Replacements in a nanobody directed at D,D-heptose 1,7-bisphosphate phosphatase

An aspartate on the face of a helix marks the site considered here, on bacterial D,D-heptose 1,7-bisphosphate phosphatase. The binder is a 114-residue nanobody, numbered sequentially along its chain and not by an antibody scheme. All structures and binding outcomes below are predictions, with no measured affinities behind them.

Target sequence: MANKAIFFDRDGTLNEDVDYLYEPEKFIWVEGAVAAIRWANAHGYIVVVVTNQSGIARGYYDEAAVLRLHDWMNAQLTKHGAHIDAFYYCPHHPEAEIPAYRKPCDCRKPAPGMILRAIREHDIDPAASYLFGDGARDIEAAESAGVRGVRYTGGSLLDCVQAAVESPRYNEWI

Starting nanobody: QVQLVESGGGLVQAGGSLRLSCAASGSTFGINTMGWYRQAPGKQRELVAAIGGFGMTVYADSVKGRFTLSRDNAKNTVYLQMNSLKPEDTAVYYCNVGARRSYWGQGTQVTVSS

Backbone model:
């Protein structure tokens, strides 16, 4: 295993959760999200997004809309010297209005399928990796894949990431 | 402002092939999603295939294995290779380019005879 990763949930972790977000004009980065991604880039982590997108299954938007938002996110990050290496989303829901998305899958969190796919495709060492998410299903998905899950509960996402990943070594001042 | 030029539609027998192309000009170059939607008479417009600026692709289940989407970033052009065409593929096909805003072509008719 050559690579270490930081996985992020999208809605409620990287961006403010406004229910069924697909439009860039409604997208608001969470405090410290861009800085957290840049920090991860600078510290040798592959940055991966894993997100449930049940709005696709409900017919509120299509998969192309998700691709457009993710393209837009990376374009914004590039302006700040940062980037996301990969995006994974689950379009399924057991009660989907659209029959093509009403099927069993292993990708909808808390199932670990998106994380396991990223591990395989990017040669990720799960034991050296972290997932940050705001929901219990994120943590359950991470731990099912052997990745340490860290609950984000608000405040600066950068502070949350740094606290989880960095050991306190010289915290003798104040 | 974005302009989209679509080509490649027409009439074809079932089992045949067509290749659609869409060339984008204007300020959409770089990171954007390009793709194809279709609308048959009396039906809602549906996604056929799309490719993101960072390489991610999506296909409707009804076209997987038969249709192949590709893009030439140097020409800012997306291609849809449609093989093994069926009468139910008959529709107007629309090119779509999206970033912050969506831009649509005028549409090109594809008719598949039985």
């Amino acid at each position: 295993m050559a690579n270490k990763a930081i996985f992020f949930d999208r809605d409620g972790t990287l961006n403010e959760d406004v229910d069924y977000l697909y439009e860039p004009e409604k997208f608001i980065w969470v405090e410290g999200a861009v800085a957290a991604i840049r920090w991860a880039n600078a510290h040798g982590y592959i940055v991966v997004v894993v997100t449930n997108q049940s709005g696709i299954a409900r017919g509120y938007y299509d998969e192309a809309a998700v691709l457009r938002l993710h393209d837009w996110m990376n374009a914004q990050l590039t302006k700040h010297g940062a980037h996301i290496d990969a995006f994974y989303y689950c379009p399924h829901h057991p009660e989907a209005e659209i029959p093509a998305y009403r099927k069993p899958c292993d990708c909808r969190k808390p199932a670990p399928g998106m994380i396991l796919r990223a591990i395989r495709e990017h040669d990720i060492d799960p034991a050296a990796s972290y997932l940050f998410g705001d929901g219990a299903r994120d943590i359950e998905a991470a731990e099912s894949a052997g990745v340490r899950g860290v609950r984000y509960t608000g405040g600066s996402l950068l502070d949350c990431v740094q606290a989880a990943v960095e050991s306190p070594r010289y915290n003798e001042w104040i | 402002q974005v302009q989209l030029v679509e080509s490649g539609g027409g009439l074809v027998q079932a089992g045949g092939s067509l290749r659609l192309s869409c060339a984008a000009s204007g300020s959409t170059f770089g990171i954007n999603t390009m793709g194809w939607y279709r609308q048959a008479p009396g039906k809602q417009r549906e996604l056929v295939a799309a490719i993101g600026g960072f390489g991610m692709t999506v296909y409707a289940d009804s076209v997987k294995g038969r249709f192949t989407l590709s893009r030439d970033n140097a020409k800012n052009t997306v291609y849809l290779q449609m093989n093994s065409l069926k009468p139910e593929d008959t529709a107007v096909y629309y090119c779509n380019v999206g970033a912050r805003r969506s831009y649509w072509g005028q549409g090109t008719q594809v008719t598949v005879s039985s």

The aspartate is D71, and its helix also presents E63, A64, L67, R68, N74 and A75. In the starting model, the nanobody's T33 and the backbone of G53 hydrogen-bond to D71, while I31 and F54 rest against it. Binder residues T33, M56 and V58 cover the target's L67, and N96 hydrogen-bonds to its R68. At the margins, the nanobody's Y37, D61 and R100 meet the target's D62, K103 and E25, respectively. Each design is made from, and compared with, the baseline, meaning the best sequence so far. All replacements are in the nanobody.

Design 1. S102R replaces a CDR3 serine that only grazes the target's R68. The design is expected to bind about as well as the baseline, which stays as it is. The new arginine lies against R68, bringing two positive charges together, and the binder loses both the N96 hydrogen bond to R68 and the D61 salt bridge to K103. These costs may cancel whatever the added contact provides.

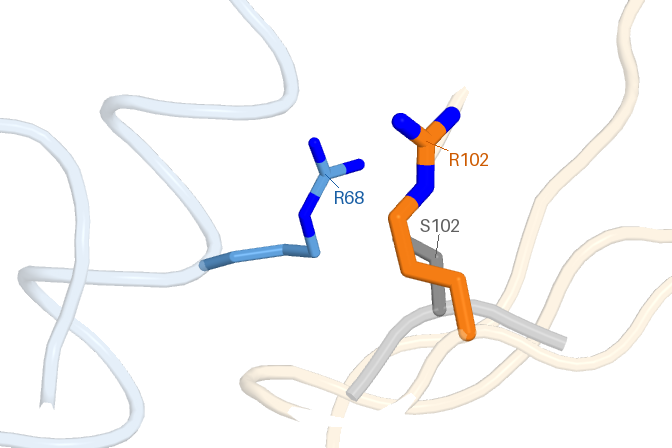
S102R beside the target's R68, with the old side chain in gray, the new one in orange and the target in blue. Dashes in these pictures mark polar contacts in a single prediction; the discussion ignores those that don't recur across predictions.

Design 2. G53R+V58N alters two CDR2 positions: G53, whose backbone hydrogen-bonds to the target's D71, and V58, which rests on its E63 and L67. A far weaker binder is expected, and the pair is dropped. No reliable binding arrangement emerges, so there are no new contacts to inspect. Arginine may be too large for the space beside D71, and asparagine would be a polar cover for L67, but the two effects cannot be separated.

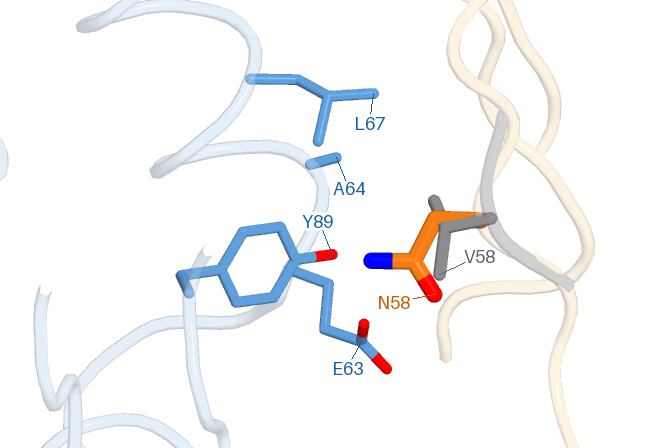
V58N, laid onto the baseline pose, with target residues E63, A64, L67 and Y89.

Design 3. G52Q+A99W replaces a CDR2 glycine in slight contact with the target's L67 and D71, and a CDR3 alanine at the edge of its P24 and R68. This design is expected to be a much weaker binder and is set aside. The model cannot place it with confidence. Both replacements add bulk, and light contact by a small residue need not mean that a larger one has room.

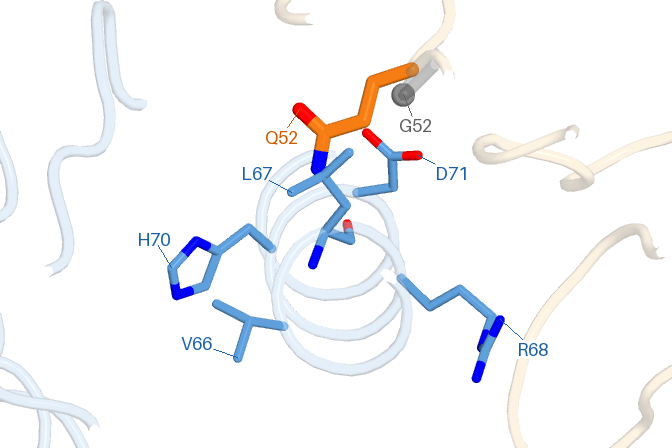
G52Q, superimposed on the baseline pose, near target residues L67, R68, H70 and D71.

Design 4. In T33W+M56Y, the CDR1 threonine being replaced touches the target's L67 and R68 and hydrogen-bonds to D71, while the CDR2 methionine lies on L67 and Y89. Expected binding is far weaker, so the baseline stands. The position of the nanobody becomes uncertain. T33 sits directly against the helix, where tryptophan could plausibly force the proteins apart, although the tyrosine may also contribute.

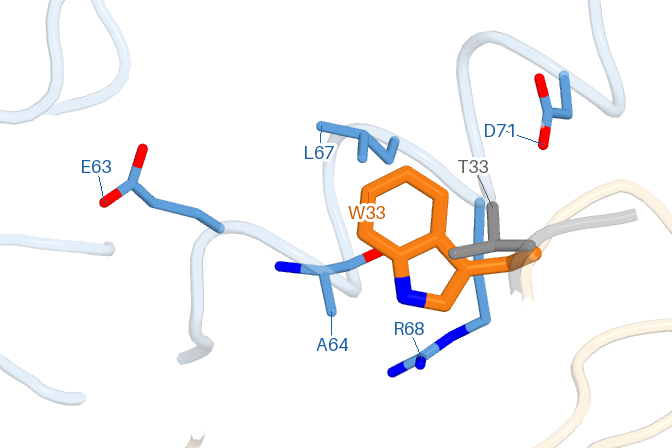
T33W, placed on the baseline pose, among target residues A64, L67, R68 and D71.

Design 5. G53K+G98E changes the glycine whose backbone bonds to the target's D71 and a CDR3 glycine that brushes its R68. The result is expected to be a far weaker binder and is not kept. No dependable complex is obtained, even though each new charge is opposite to that of its target neighbor. Charge pairing probably helps only if the side chains fit and the loops keep their shape.

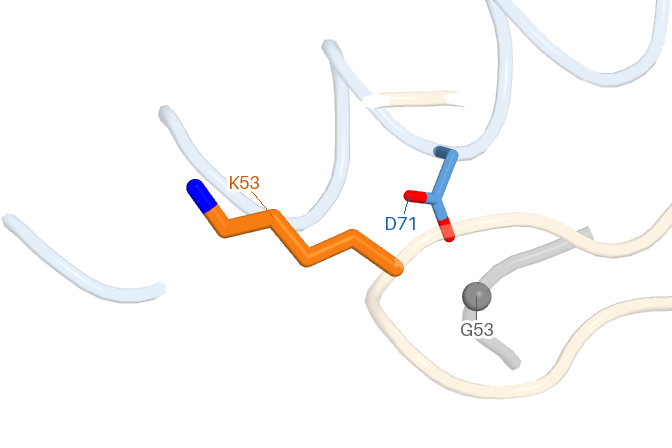
G53K shown with the target's D71.

Design 6. G52R+F54L replaces the glycine bordering the target's L67 and D71, along with the CDR2 phenylalanine that lies over D71 and N74. Here the expectation is a much weaker binder, and neither replacement is retained. The docking is too uncertain to yield contacts. Arginine may crowd position 52, or leucine may fail to supply the broad, flat surface of the ring.

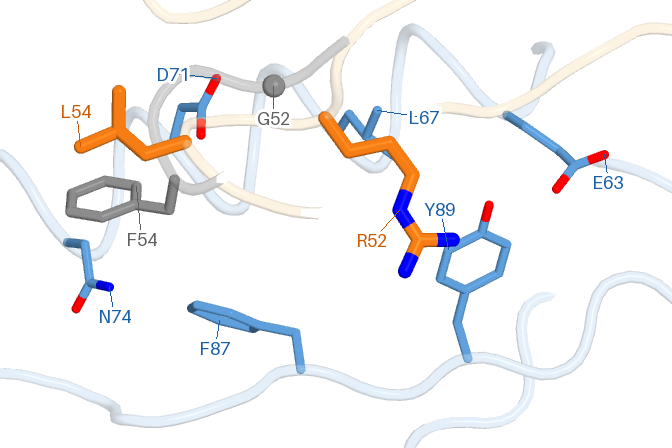
G52R and F54L, laid onto the baseline pose, with target residues including L67, D71 and N74.

Design 7. F29S+G98K combines a CDR1 position that has no consistent target contact with the CDR3 glycine just touching the target's R68. It is expected to be far weaker as a binder, leaving the baseline unchanged. No convincing pose is found. Lysine could be repelled by R68, but the design with glutamate here also fares badly, so loss of glycine's small size or flexibility is the more general explanation. An effect of F29S cannot be excluded.

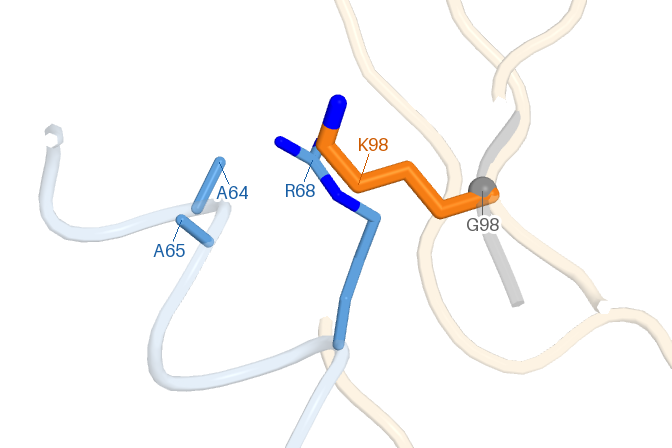
G98K, superimposed on the baseline pose, near target residues A64, A65 and R68.

Design 8. T33S+I51Y changes the threonine that meets the target's L67, R68 and D71, and a CDR2 isoleucine in marginal contact with L67. A much weaker binder is expected, and the design is discarded. Its placement on the target is unresolved. Serine keeps the hydroxyl but gives up a methyl group that may matter for packing, while tyrosine could disturb the base of CDR2.

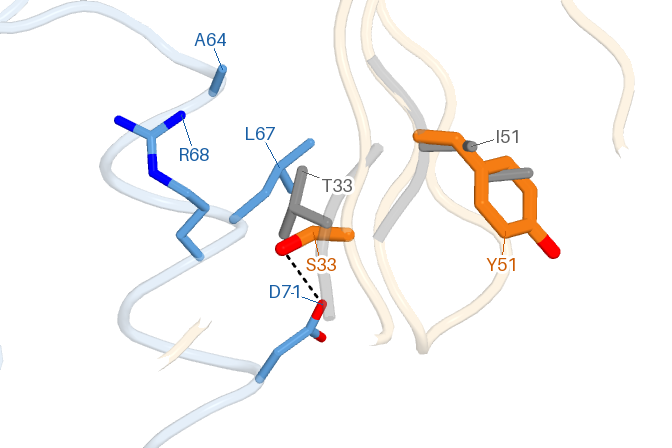
T33S and I51Y with target residues A64, L67, R68 and D71.

Design 9. G52Y+S102A replaces two residues with only light contacts, the glycine near the target's L67 and D71 and the serine near its R68. The pair is expected to make a far weaker binder and is not carried forward. The model settles on no trustworthy complex. Because position 102 tolerates arginine, suspicion falls mainly on the large ring at position 52.

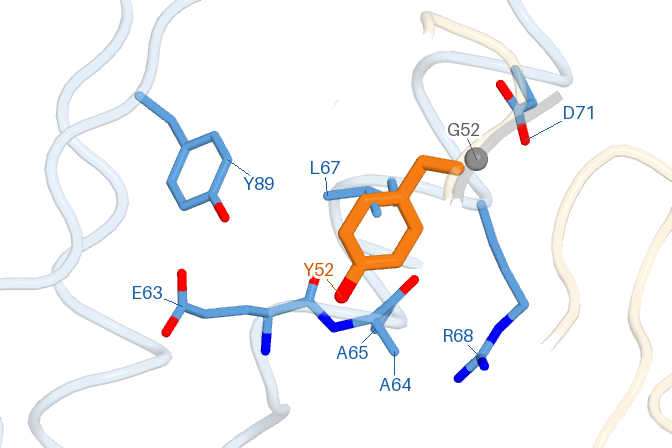
G52Y, placed on the baseline pose, with target residues including A64, L67, R68 and D71.

Design 10. M56Y+V58I alters the two CDR2 residues that flank the target's L67, with M56 also reaching Y89 and V58 reaching E63. Binding is expected to be much weaker, and the baseline is retained. No well-defined pose results. M56Y is shared with design 4, which makes tyrosine a suspect, but neither design tests it alone.

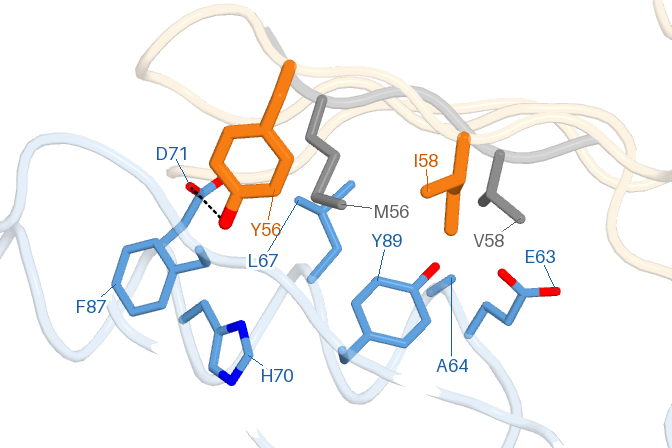
M56Y and V58I with target residues including E63, L67, F87 and Y89.

Design 11. V58F+R101G replaces the valine resting on the target's E63 and L67, and a CDR3 arginine with no stable target contact. This design is expected to be a far stronger binder and becomes the baseline. F58 lies against E63, G101 lightly touches R68, and the neighboring binder residue R100 now forms salt bridges with the target's E23 and E25. The ring may offer more surface than valine, and glycine may let CDR3 turn R100 toward the acidic patch. Neither replacement can be credited alone.

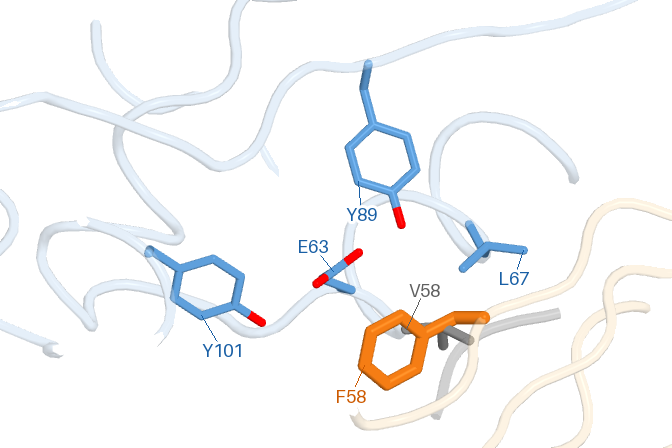
V58F with the target's E63, L67, Y89 and Y101.

Design 12. T33V replaces the threonine that, in the current baseline, hydrogen-bonds to the target's D71 and the backbone of L67 and rests against R68. A stronger binder is expected, and V33 joins the baseline. Valine gives up those hydrogen bonds and fits against L67, R68 and D71. Elsewhere in the binder, F54 gains a backbone hydrogen bond to D71 and contact with A75, M56 gains contact with D71, and L47 loses contact with D62. Valine is nearly the same shape as threonine, so this position appears to favor a compact, branched, nonpolar group. That reading also fits the tryptophan and serine designs.

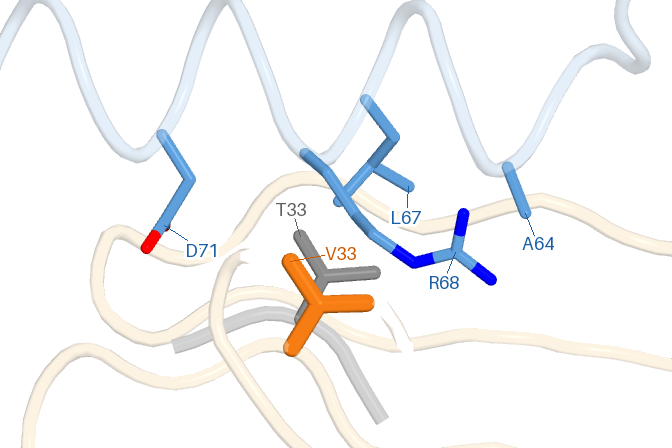
T33V among target residues A64, L67, R68 and D71.

Design 13. M56F changes the methionine that now spans the target's L67, H70, D71 and F87. Expected binding is essentially unchanged, so methionine stays. The ring contacts D85, A86 and F87 instead, and the binder's N96 loses its hydrogen bond to R68. One set of contacts seems to be traded for another. Since a ring is tolerated on this baseline, bulk alone may not explain the earlier tyrosine designs.

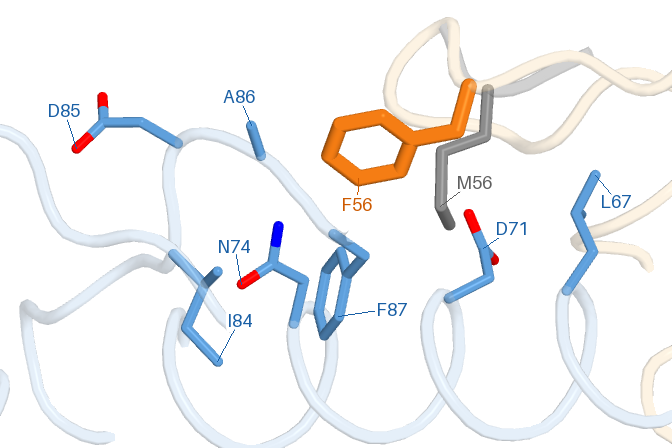
M56F with target residues including L67, D85, A86 and F87.

Design 14. A50I+T57I replaces two CDR2 residues that each skim the target's L67. The design is expected to be a much weaker binder and is dropped. It has no reliable bound position. Although isoleucine is chemically suited to a leucine, the added volume may crowd the interface or distort the loop.

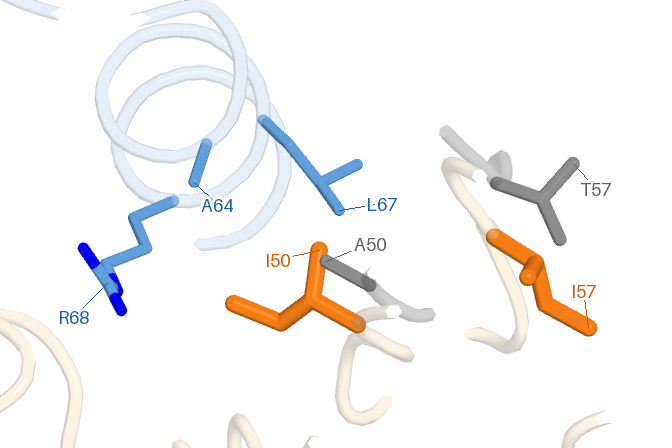
A50I and T57I near target residues A64, L67 and R68.

Design 15. F29S+G53S changes the CDR1 phenylalanine that lacks a lasting target contact and the glycine whose backbone bonds to the target's D71. It is expected to be a stronger binder, and both replacements enter the baseline. S53 keeps the backbone hydrogen bond and adds another to D71, while S29 remains out of steady contact. The binder's N32 gains hydrogen bonds to D71 and the backbone of R68, although F54 loses its backbone bond to D71. A small hydroxyl probably fits where arginine or lysine may not, but F29S could also help by reshaping CDR1. Its acceptance here points toward G98K as the problem in design 7.

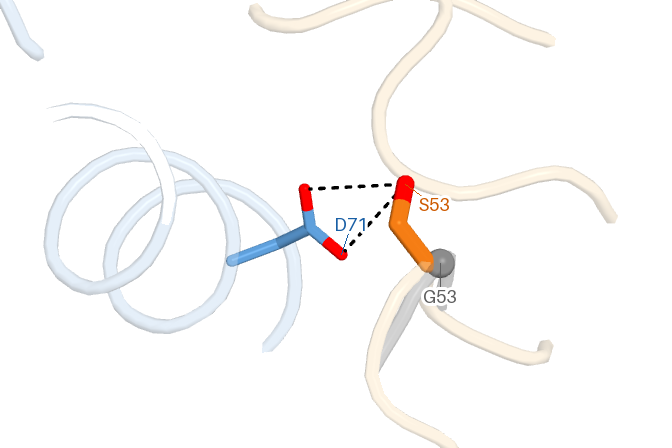
G53S shown with the target's D71.

Design 16. N32W+G52A replaces the CDR1 asparagine that lies against the target's R68 and D71 and hydrogen-bonds to both, and the glycine that grazes D71. A far weaker binder is expected, so the baseline holds. No credible pose remains. Tryptophan cannot reproduce the bonding pattern of the asparagine amide, and even a methyl group may be too much at position 52, but either could be responsible.

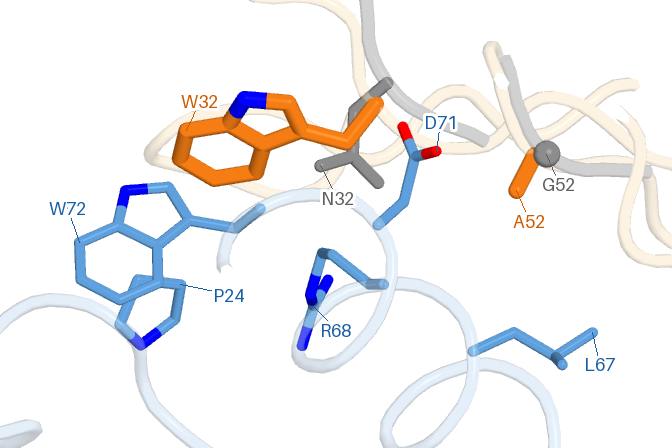
N32W and G52A with target residues including L67, R68, D71 and W72.

The best sequence overall is design 15, which carries F29S+T33V+G53S+V58F+R101G. It has a confidently modelled interface and is expected to be a far stronger binder than the starting nanobody.

Final nanobody: QVQLVESGGGLVQAGGSLRLSCAASGSTSGINVMGWYRQAPGKQRELVAAIGSFGMTFYADSVKGRFTLSRDNAKNTVYLQMNSLKPEDTAVYYCNVGARGSYWGQGTQVTVSS

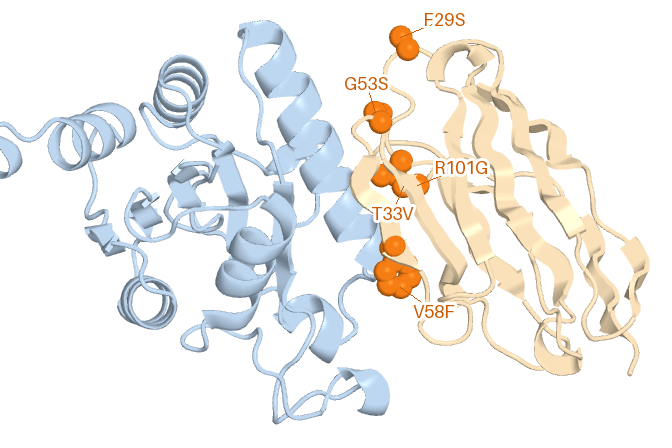
The whole final complex, with the target in pale blue, the binder in pale orange and the side chains that differ from the start as orange spheres.

The predictions favor a binder that gives the target's D71 small, neutral hydrogen-bond donors, here N32 and S53, with the F54 ring lying over D71, N74 and A75. Around the target's L67 they favor nonpolar side chains of fitting size: a compact valine at 33, methionine or equally phenylalanine at 56, and phenylalanine at 58, reaching E63. Framework residue L47 covers the target's E63 and A64. The target's R68 takes hydrogen bonds from the uncharged N32, Y37 and N96, and Y37 also bonds to D62. A positive charge suits the edge of the site, where the binder's R100 pairs with E25 and is followed by a flexible glycine.

The predictions give no support to adding positive charge beside R68, placing long charged side chains at 53 or large rings at 32 and 33, or replacing the glycines at 52 and 98. Most of these cautions come from paired replacements and so remain tentative for any one position, but together they suggest that this helix favors a close fit over added bulk or charge.